# Mutating a minibinder against a Macro domain-containing protein

Target, a Macro domain-containing protein: MIELTRGNLLHANTEAIVNAVNCVGVMGRGIALQFKKAWPDNFKAYALACKNKELTPGVMFIYEIQKETHPRFIVNFPTKRHWRNASCIEDIEAGLITLVDEIKQRNIKSIAIPPLGAGLGGLEWSVVYEKIKSAMEPLADVHVLIYAPIDEVELNKK

Starting minibinder: SPEEALELVRRVYRRFMRRAREEGGLSADELLIAFMEVLDEEEENGEVEELHDELSENAQEAETLEEFEAYLEEMERRYEEKAR

Structure prediction before any mutation:
Amino acid sequence: MIELTRGNLLHANTEAIVNAVNCVGVMGRGIALQFKKAWPDNFKAYALACKNKELTPGVMFIYEIQKETHPRFIVNFPTKRHWRNASCIEDIEAGLITLVDEIKQRNIKSIAIPPLGAGLGGLEWSVVYEKIKSAMEPLADVHVLIYAPIDEVELNKK
Amino acid sequence: SPEEALELVRRVYRRFMRRAREEGGLSADELLIAFMEVLDEEEENGEVEELHDELSENAQEAETLEEFEAYLEEMERRYEEKAR
């Protein structure tokens, strides 16, 4: 089931939550800063992976939380190659292919997805939404929460 | 408190500038990473969380050591005034 929703993704009651990151190893603003504060061990592991050159567009860094509560997985999804760069739709597309594979491989049954590249990354939300929705639709047994951009919801409602 | 915020700014300023000068020739990326590492180490207990977030977000605009120094000097001046 695919659900479009609003609110604070960090409070989603899903097995996995997706964090939009760069490939350099800085969680310095926006949702990434909130993730760094909420899960500092995820940040440390992500930063080490970036230092070792393990993170590129289309590659996920997935951190498993060693608790039996939700979330169990933080999916660090590269939406920018560098924190000063805009997002590129091809990088989002490559990441979504890998995300689908990781969901299947880990038997993930619920996931919360931010507006990948549509906030600070500058991509058009309607385009990003359709890419996420199309990638997730074949996953019949997965509950997907797609979070809309807050500014889009508040400022662009007519 | 304003005094705690001022102390954080001063510790970050001192440690970051010393590290950057001792290493020398750091790129914009290396400077920001060093700044973030110093900031995180100095504010490990979260007592001045709003300042931590502000420093983290605004430091991303700096590219040269001189820009980082100017930013830190501005923040020091601001919190000196608030601590009066």

All structures and outcomes here are computed predictions, not laboratory measurements.

## 1. D40M, H52V, D53W and E63I

The starting binder is the first reference, the design to beat. Its Asp40, Asp53 and Glu63 form salt bridges with the target's Lys36, Lys37 and Arg84, respectively, while Asp53 rests on target Leu33 and His52 grazes it. Are these four mutations together favorable for binding?

They are predicted to be strongly unfavorable, and the reference stays. The variant has no reliable pose. Replacing three acids with nonpolar residues probably leaves the target's positive charges without partners, though no single mutation can be blamed.

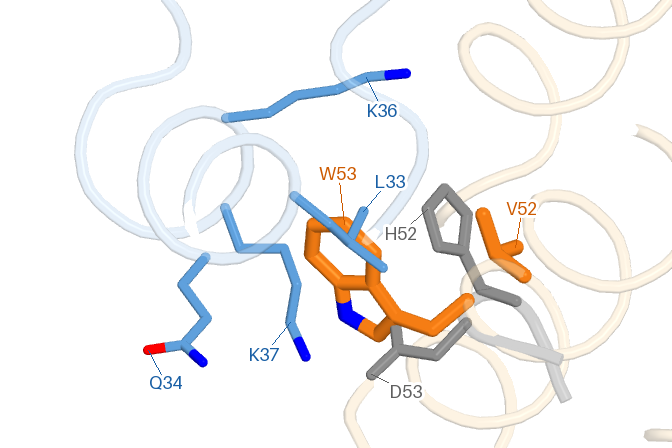
D53W and H52V, laid onto the earlier design's pose near target Leu33, Gln34, Lys36 and Lys37, with old side chains gray, new ones orange and target residues blue. Each close-up shows one of several predicted models, with close polar atoms joined by dashes; the description keeps to bonds found in a majority of the models.

## 2. L32S, E57R, Q60Y and A62Y

Binder Leu32 packs against the target's Val26 and Trp83, and Glu57 against its Arg29. Gln60 lies against target Gly28, Arg29 and Trp83 and hydrogen-bonds to Gly28. The backbones of Gln60 and Ala62 bond to target Arg84. Do these mutations raise binding?

No, they sharply lower predicted binding and are dropped. No convincing complex emerges. Lost nonpolar packing, an arginine facing an arginine and two bulky tyrosines could each contribute.

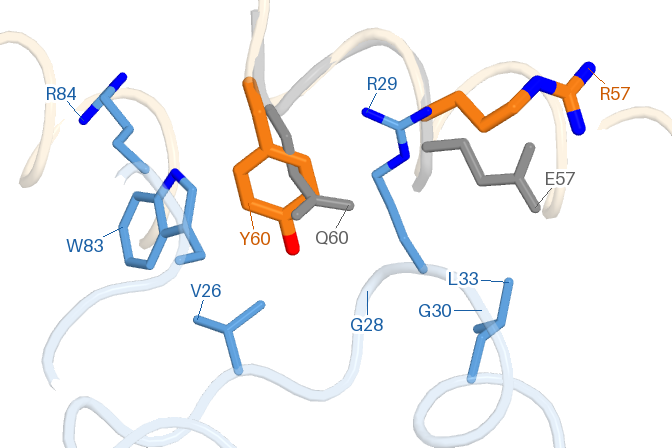
Q60Y and E57R near target Val26, Gly28, Arg29, Trp83 and Arg84.

## 3. E49Q

Glu49, in the binder's third helix, lies against target Lys37 and forms a salt bridge with it. Does the binder bind better with glutamine here?

No, predicted binding is about the same, so Glu49 stays. Glutamine keeps the packing and loses the salt bridge. That bridge may be dispensable because binder Asp53 offers the same lysine another acid.

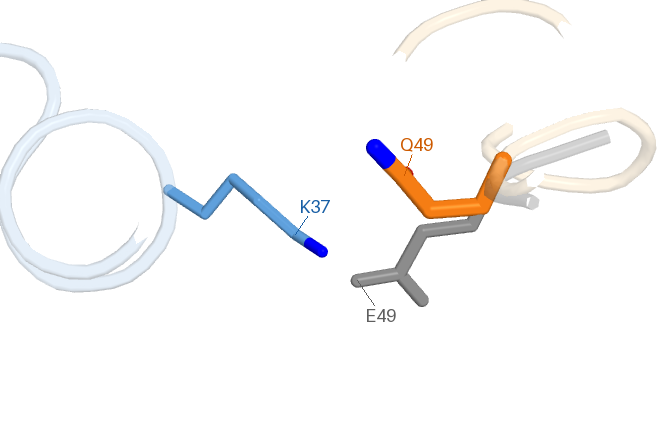
E49Q beside target Lys37.

## 4. I33F

Ile33, in the binder's second helix, only brushes the target's Val24 and Val26. How would a binder carrying phenylalanine here fare?

It would likely be on par with the reference, which is retained. The ring packs against target Val26 and Trp83, a reasonable chemical match, yet the added contact brings no predicted gain.

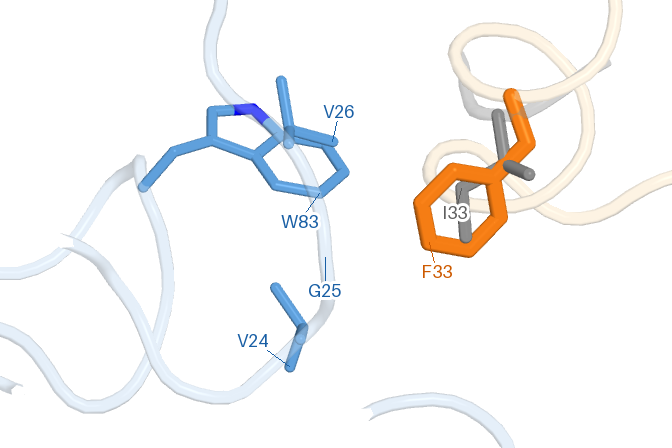
I33F near target Val24, Gly25, Val26 and Trp83.

## 5. E57L

Glu57, in the binder's third helix, lies along target Arg29. With leucine in its place, is binding up, down or flat?

Predicted binding is down, and Glu57 stays. The docking becomes uncertain, leaving no contacts to interpret. A branched, greasy side chain may sit poorly beside this charged target loop.

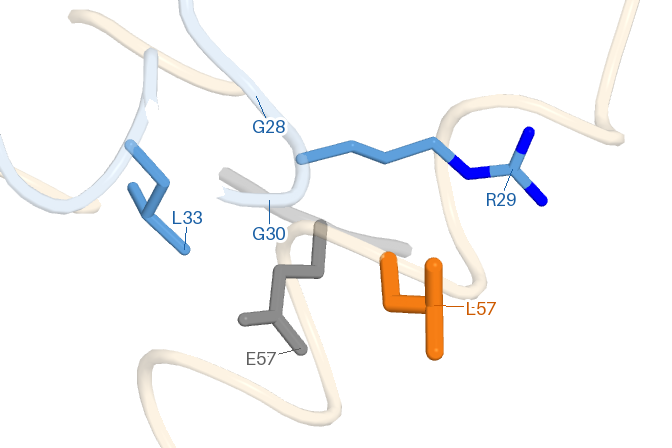
E57L near target Gly28, Arg29, Gly30 and Leu33.

## 6. M36Q

Met36, in the binder's second helix, makes only glancing contact with the target's Val26 and Gly28. Is glutamine here favorable or unfavorable?

It is predicted to be favorable, and this variant becomes the reference. Gln36 packs against target Val26 and hydrogen-bonds to target Lys36, although binder Glu49 stops packing against target Lys37. Glutamine seems to suit this border, offering carbon atoms to the valine and an amide to the lysine.

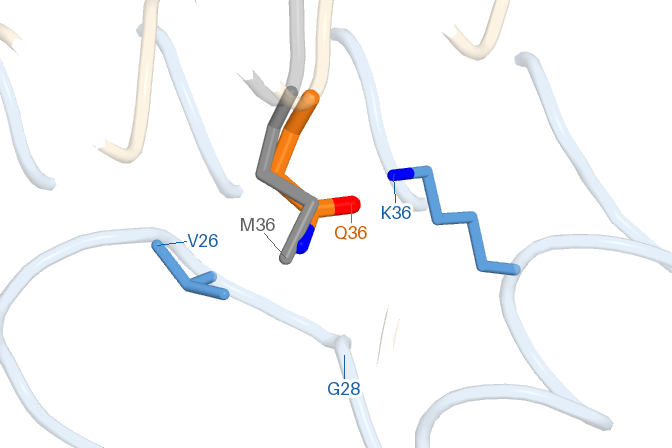
M36Q near target Val26, Gly28 and Lys36.

## 7. Q36Y, E44D, S56L and E61G

In the reference, Gln36 contacts target Val26 and Lys36, while Glu44 and Glu61 form salt bridges with target Lys37 and Arg29. Ser56 hydrogen-bonds to the backbone of target Gly28 and touches target Leu33. Does this set raise binding?

It does not. Predicted binding falls steeply, and the set is discarded. With no dependable pose, the cause is open: two small polar groups become bulky, one acid is shortened, and another gives way to glycine, which can loosen a helix.

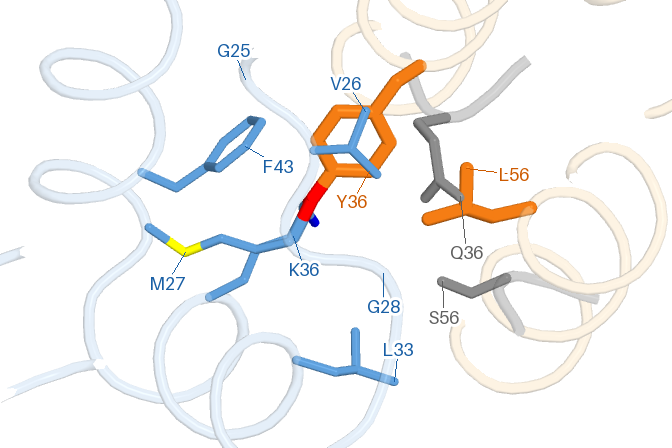
Q36Y and S56L near target Val26, Gly28, Leu33, Lys36 and Phe43.

## 8. N45P

Asn45 sits in the loop between the binder's second and third helices and has no lasting contact with the target. Does the binder bind better with proline here?

No, it is predicted to bind worse, so Asn45 stays. Proline makes no steady contact either, so contacts do not explain the loss. Its rigid backbone might distort the loop that carries Glu44.

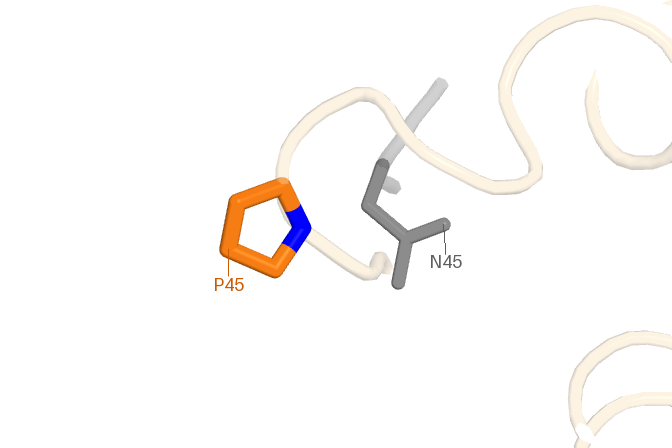
N45P, with no target residue close enough to be drawn.

## 9. E63D

Glu63, in a binder loop, packs against target Arg84 and forms a salt bridge with it. How would the shorter aspartate fare against the reference?

It would likely do about as well, and it is not adopted. Asp63 keeps the salt bridge without the packing, suggesting that the extra reach of glutamate matters little here.

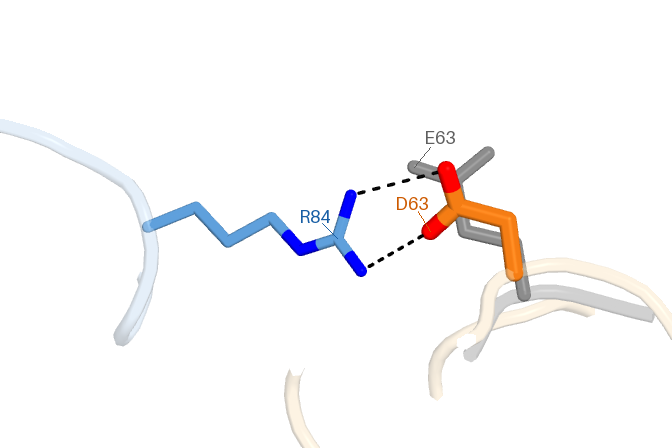
E63D beside target Arg84.

## 10. D40T

Asp40, in the binder's second helix, forms a salt bridge with target Lys36. Is binding up, down or flat with threonine?

It is down in the prediction, and Asp40 stays. Thr40 still hydrogen-bonds to the lysine, and binder Glu43 and Glu49 gain packing against target Lys37. A neutral hydroxyl appears to be a poor substitute for the charge pair.

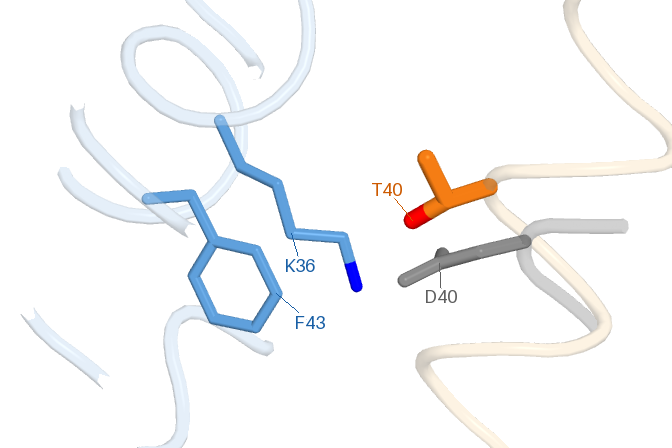
D40T near target Lys36 and Phe43.

## 11. E3R, R15E, L32V and Q60M

Glu3 and Arg15, in the binder's first helix, make no steady target contact. Leu32 packs against target Val26 and Trp83. Gln60 lies against target Gly28, Arg29 and Trp83, with hydrogen bonds to Gly28 and Arg84. Is this combination favorable?

It is predicted to be strongly favorable, and all four mutations enter the reference. Arg3 and Glu15 remain off the interface, and Val32 touches only Trp83. Met60 gives up the bond to Gly28 but adds packing against Val26 and a backbone hydrogen bond to Trp83. Binder Asp29 gains packing against target His82 and a salt bridge with Arg84, while Glu63 loses its packing against that arginine.

A flexible, nonpolar methionine may fill the space between Val26 and Trp83, with the smaller valine making room. This variant cannot separate their contributions from those of the distant mutations.

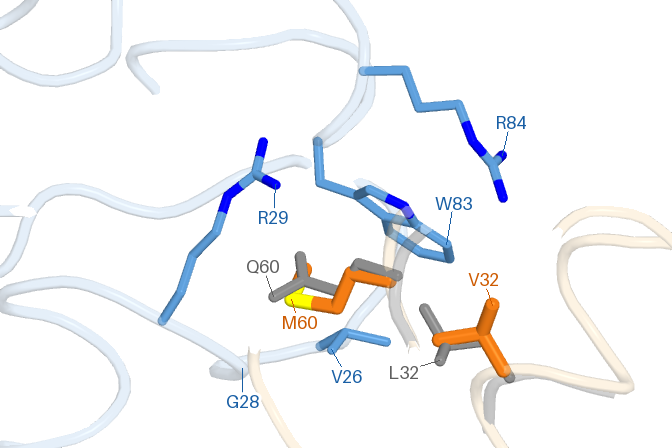
Q60M and L32V near target Val26, Gly28, Arg29, Trp83 and Arg84.

## 12. S56M

Ser56, in the binder's third helix, hydrogen-bonds to the backbone of target Gly28 and rests on target Leu33. Does methionine here raise binding?

No, it lowers predicted binding, and Ser56 stays. Met56 packs against Gly28 but cannot replace the hydroxyl's bond. Binder Gln36 gains bonds to the backbone of target Gly25 and Met27 and packing against Phe43, apparently too little to compensate. A small hydrogen-bonding side chain seems better suited to this exposed backbone.

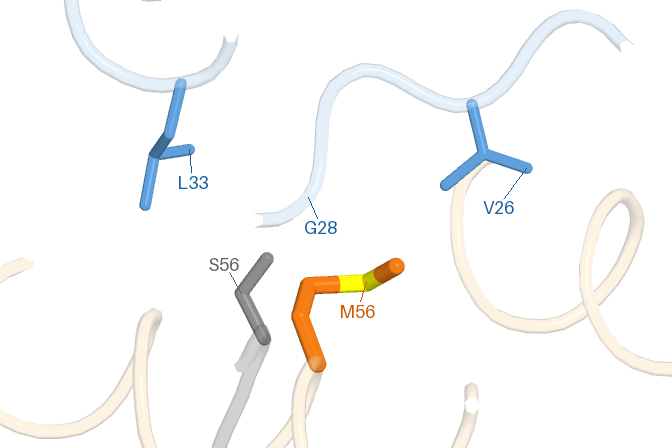
S56M near target Val26, Gly28 and Leu33.

## 13. E7R, V32L, M60Q and E63D

Binder Glu7 has no steady target contact, and Glu63 pairs with target Arg84. Val32 touches target Trp83, while Met60 packs against target Val26, Gly28, Arg29 and Trp83. Does the binder bind better with these mutations?

No, it is predicted to bind far worse, and the reference stands. No trustworthy pose is found. Since E63D alone looked neutral earlier, restoring Leu32 and Gln60 is a plausible cause, but an effect of E7R cannot be excluded.

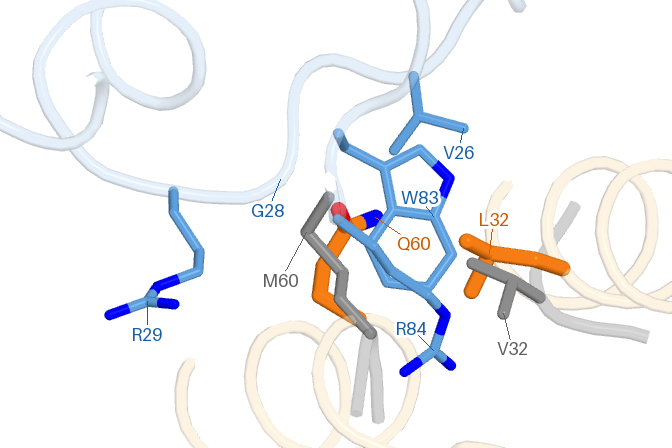
M60Q and V32L near target Val26, Gly28, Arg29, Trp83 and Arg84.

## 14. E57A

Binder Glu57 still lies along target Arg29. How would a binder with alanine here compare?

It would likely match the reference, so Glu57 is kept. Ala57 loses the packing, and its backbone hydrogen-bonds to that of target Gly28. The acid thus seems optional, and the earlier loss with leucine may reflect its bulk or shape, although that was tested on a different reference.

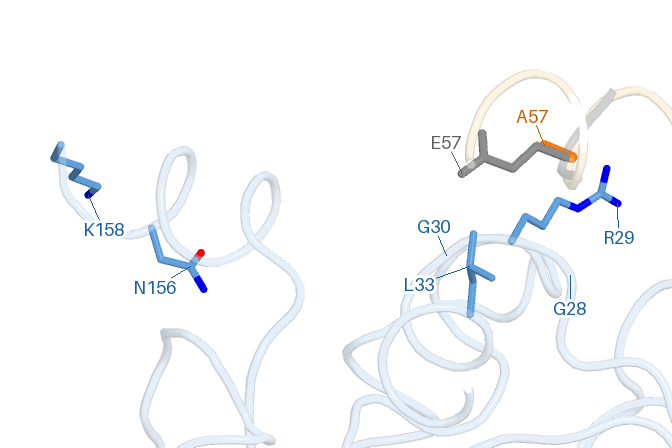
E57A near target Gly28, Arg29, Gly30 and Leu33.

## 15. V32P

Val32, in the binder's second helix, packs against target Trp83. Is binding up, down or flat with proline?

Predicted binding is far down, and Val32 stays. Pro32 still touches Trp83, but binder Asp29 loses its packing against target His82 and Trp83 and its salt bridge with Arg84. Binder Glu57 and Glu63 gain packing against target Leu33 and Arg84. Proline lacks the backbone NH that a helix needs, so it probably disturbs the turn presenting Asp29.

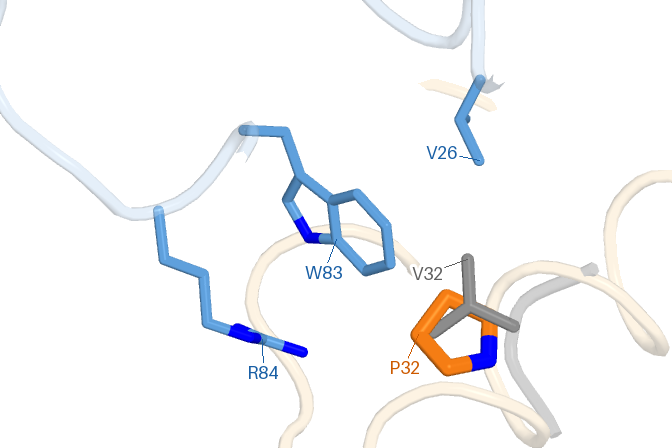
V32P near target Val26, Trp83 and Arg84.

## 16. D40I

Binder Asp40 retains its salt bridge with target Lys36. Is isoleucine here favorable or unfavorable?

It is predicted to be very unfavorable and is rejected. Ile40 packs against the target's Pro40 and Phe43 but offers the lysine no polar partner. The new nonpolar contact apparently cannot repay the lost salt bridge.

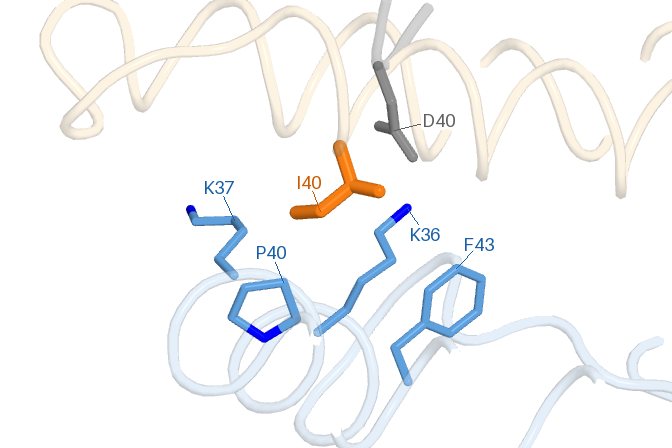
D40I near target Lys36, Lys37, Pro40 and Phe43.

## 17. D40Q

The same binder aspartate, paired with target Lys36, now becomes glutamine. Does this raise binding?

No, predicted binding drops, and Asp40 remains. Gln40 only skims target Lys36 and Pro40, while binder Glu57 gains contact with target Leu33. Threonine, isoleucine and glutamine all fall short, which points to negative charge as the useful feature here.

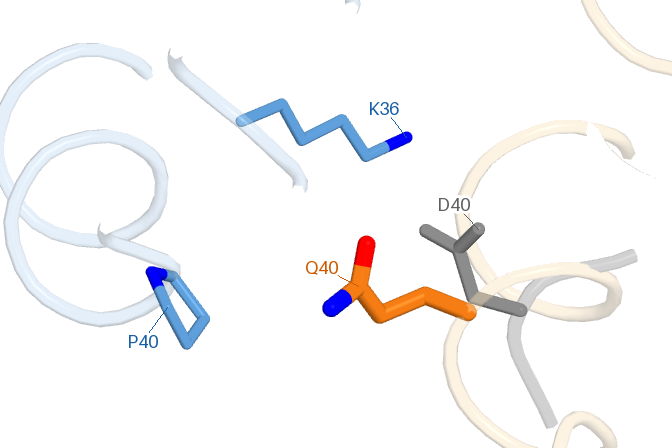
D40Q near target Lys36 and Pro40.

## 18. A62K

Ala62, in the loop after the binder's third helix, hydrogen-bonds to target Arg84 through its backbone. Does the binder bind better with lysine here?

Yes, it is predicted to bind better and becomes the reference. Lys62 keeps the backbone bond and adds no target contact, while binder Met60 loses its bond to Arg84 and Glu61 its salt bridge with target Arg29. The contacts do not explain the gain.

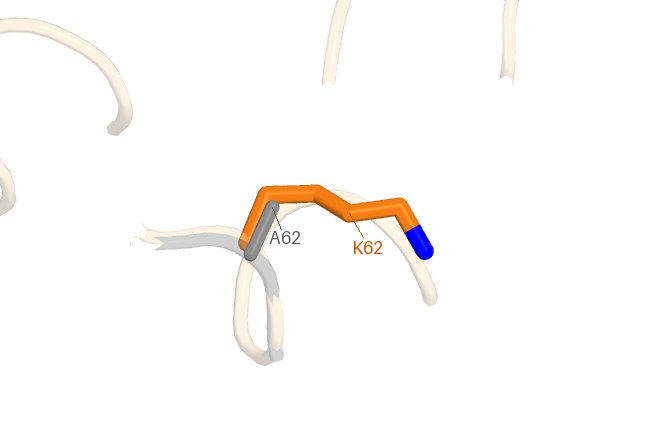
A62K, with no target residue close enough to be drawn.

## The resulting design

The best design carries E3R, R15E, L32V, M36Q, Q60M and A62K. Its interface is modelled with confidence, and it is predicted to bind far better than the starting binder.

Final sequence: SPREALELVRRVYREFMRRAREEGGLSADELVIAFQEVLDEEEENGEVEELHDELSENAMEKETLEEFEAYLEEMERRYEEKAR

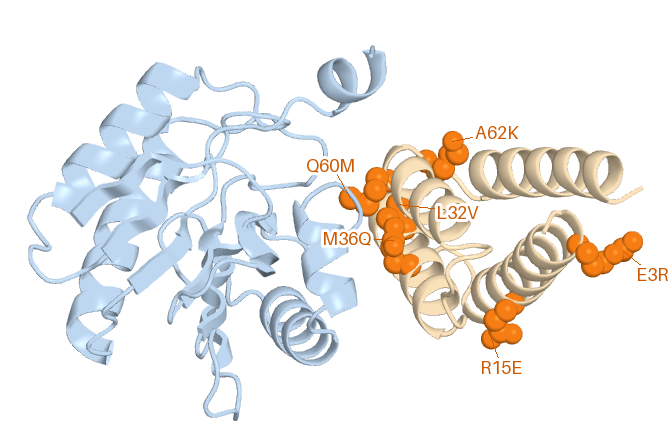
The final complex, with the target pale blue, the binder pale orange and the side chains that differ from the start as orange spheres.

The predictions favor a compact nonpolar patch against the target's Val26 and Trp83, supplied by binder Met60 and Val32, though their benefit is seen only alongside other mutations. Beside it, they favor polar side chains with specific partners: Gln36 reaching target Val26 and Lys36, and a small Ser56 bonding to the backbone of target Gly28.

Acids meet the target's surrounding positive charges. Binder Asp40, facing Lys36, has the clearest support. Glu44, Glu49 and Asp53 share target Lys37, while Asp29 and Glu63 pair with target Arg84. Lysine is favored at binder position 62 for reasons that remain unclear, and there is some latitude at 33, 49, 57 and 63.

The predictions argue against removing the charge at binder position 40, placing methionine at 56 or leucine at 57, and introducing proline at 32 or 45. Added nonpolar contact is a poor trade when it costs the salt bridge to target Lys36 or the serine's hydrogen bond to target Gly28.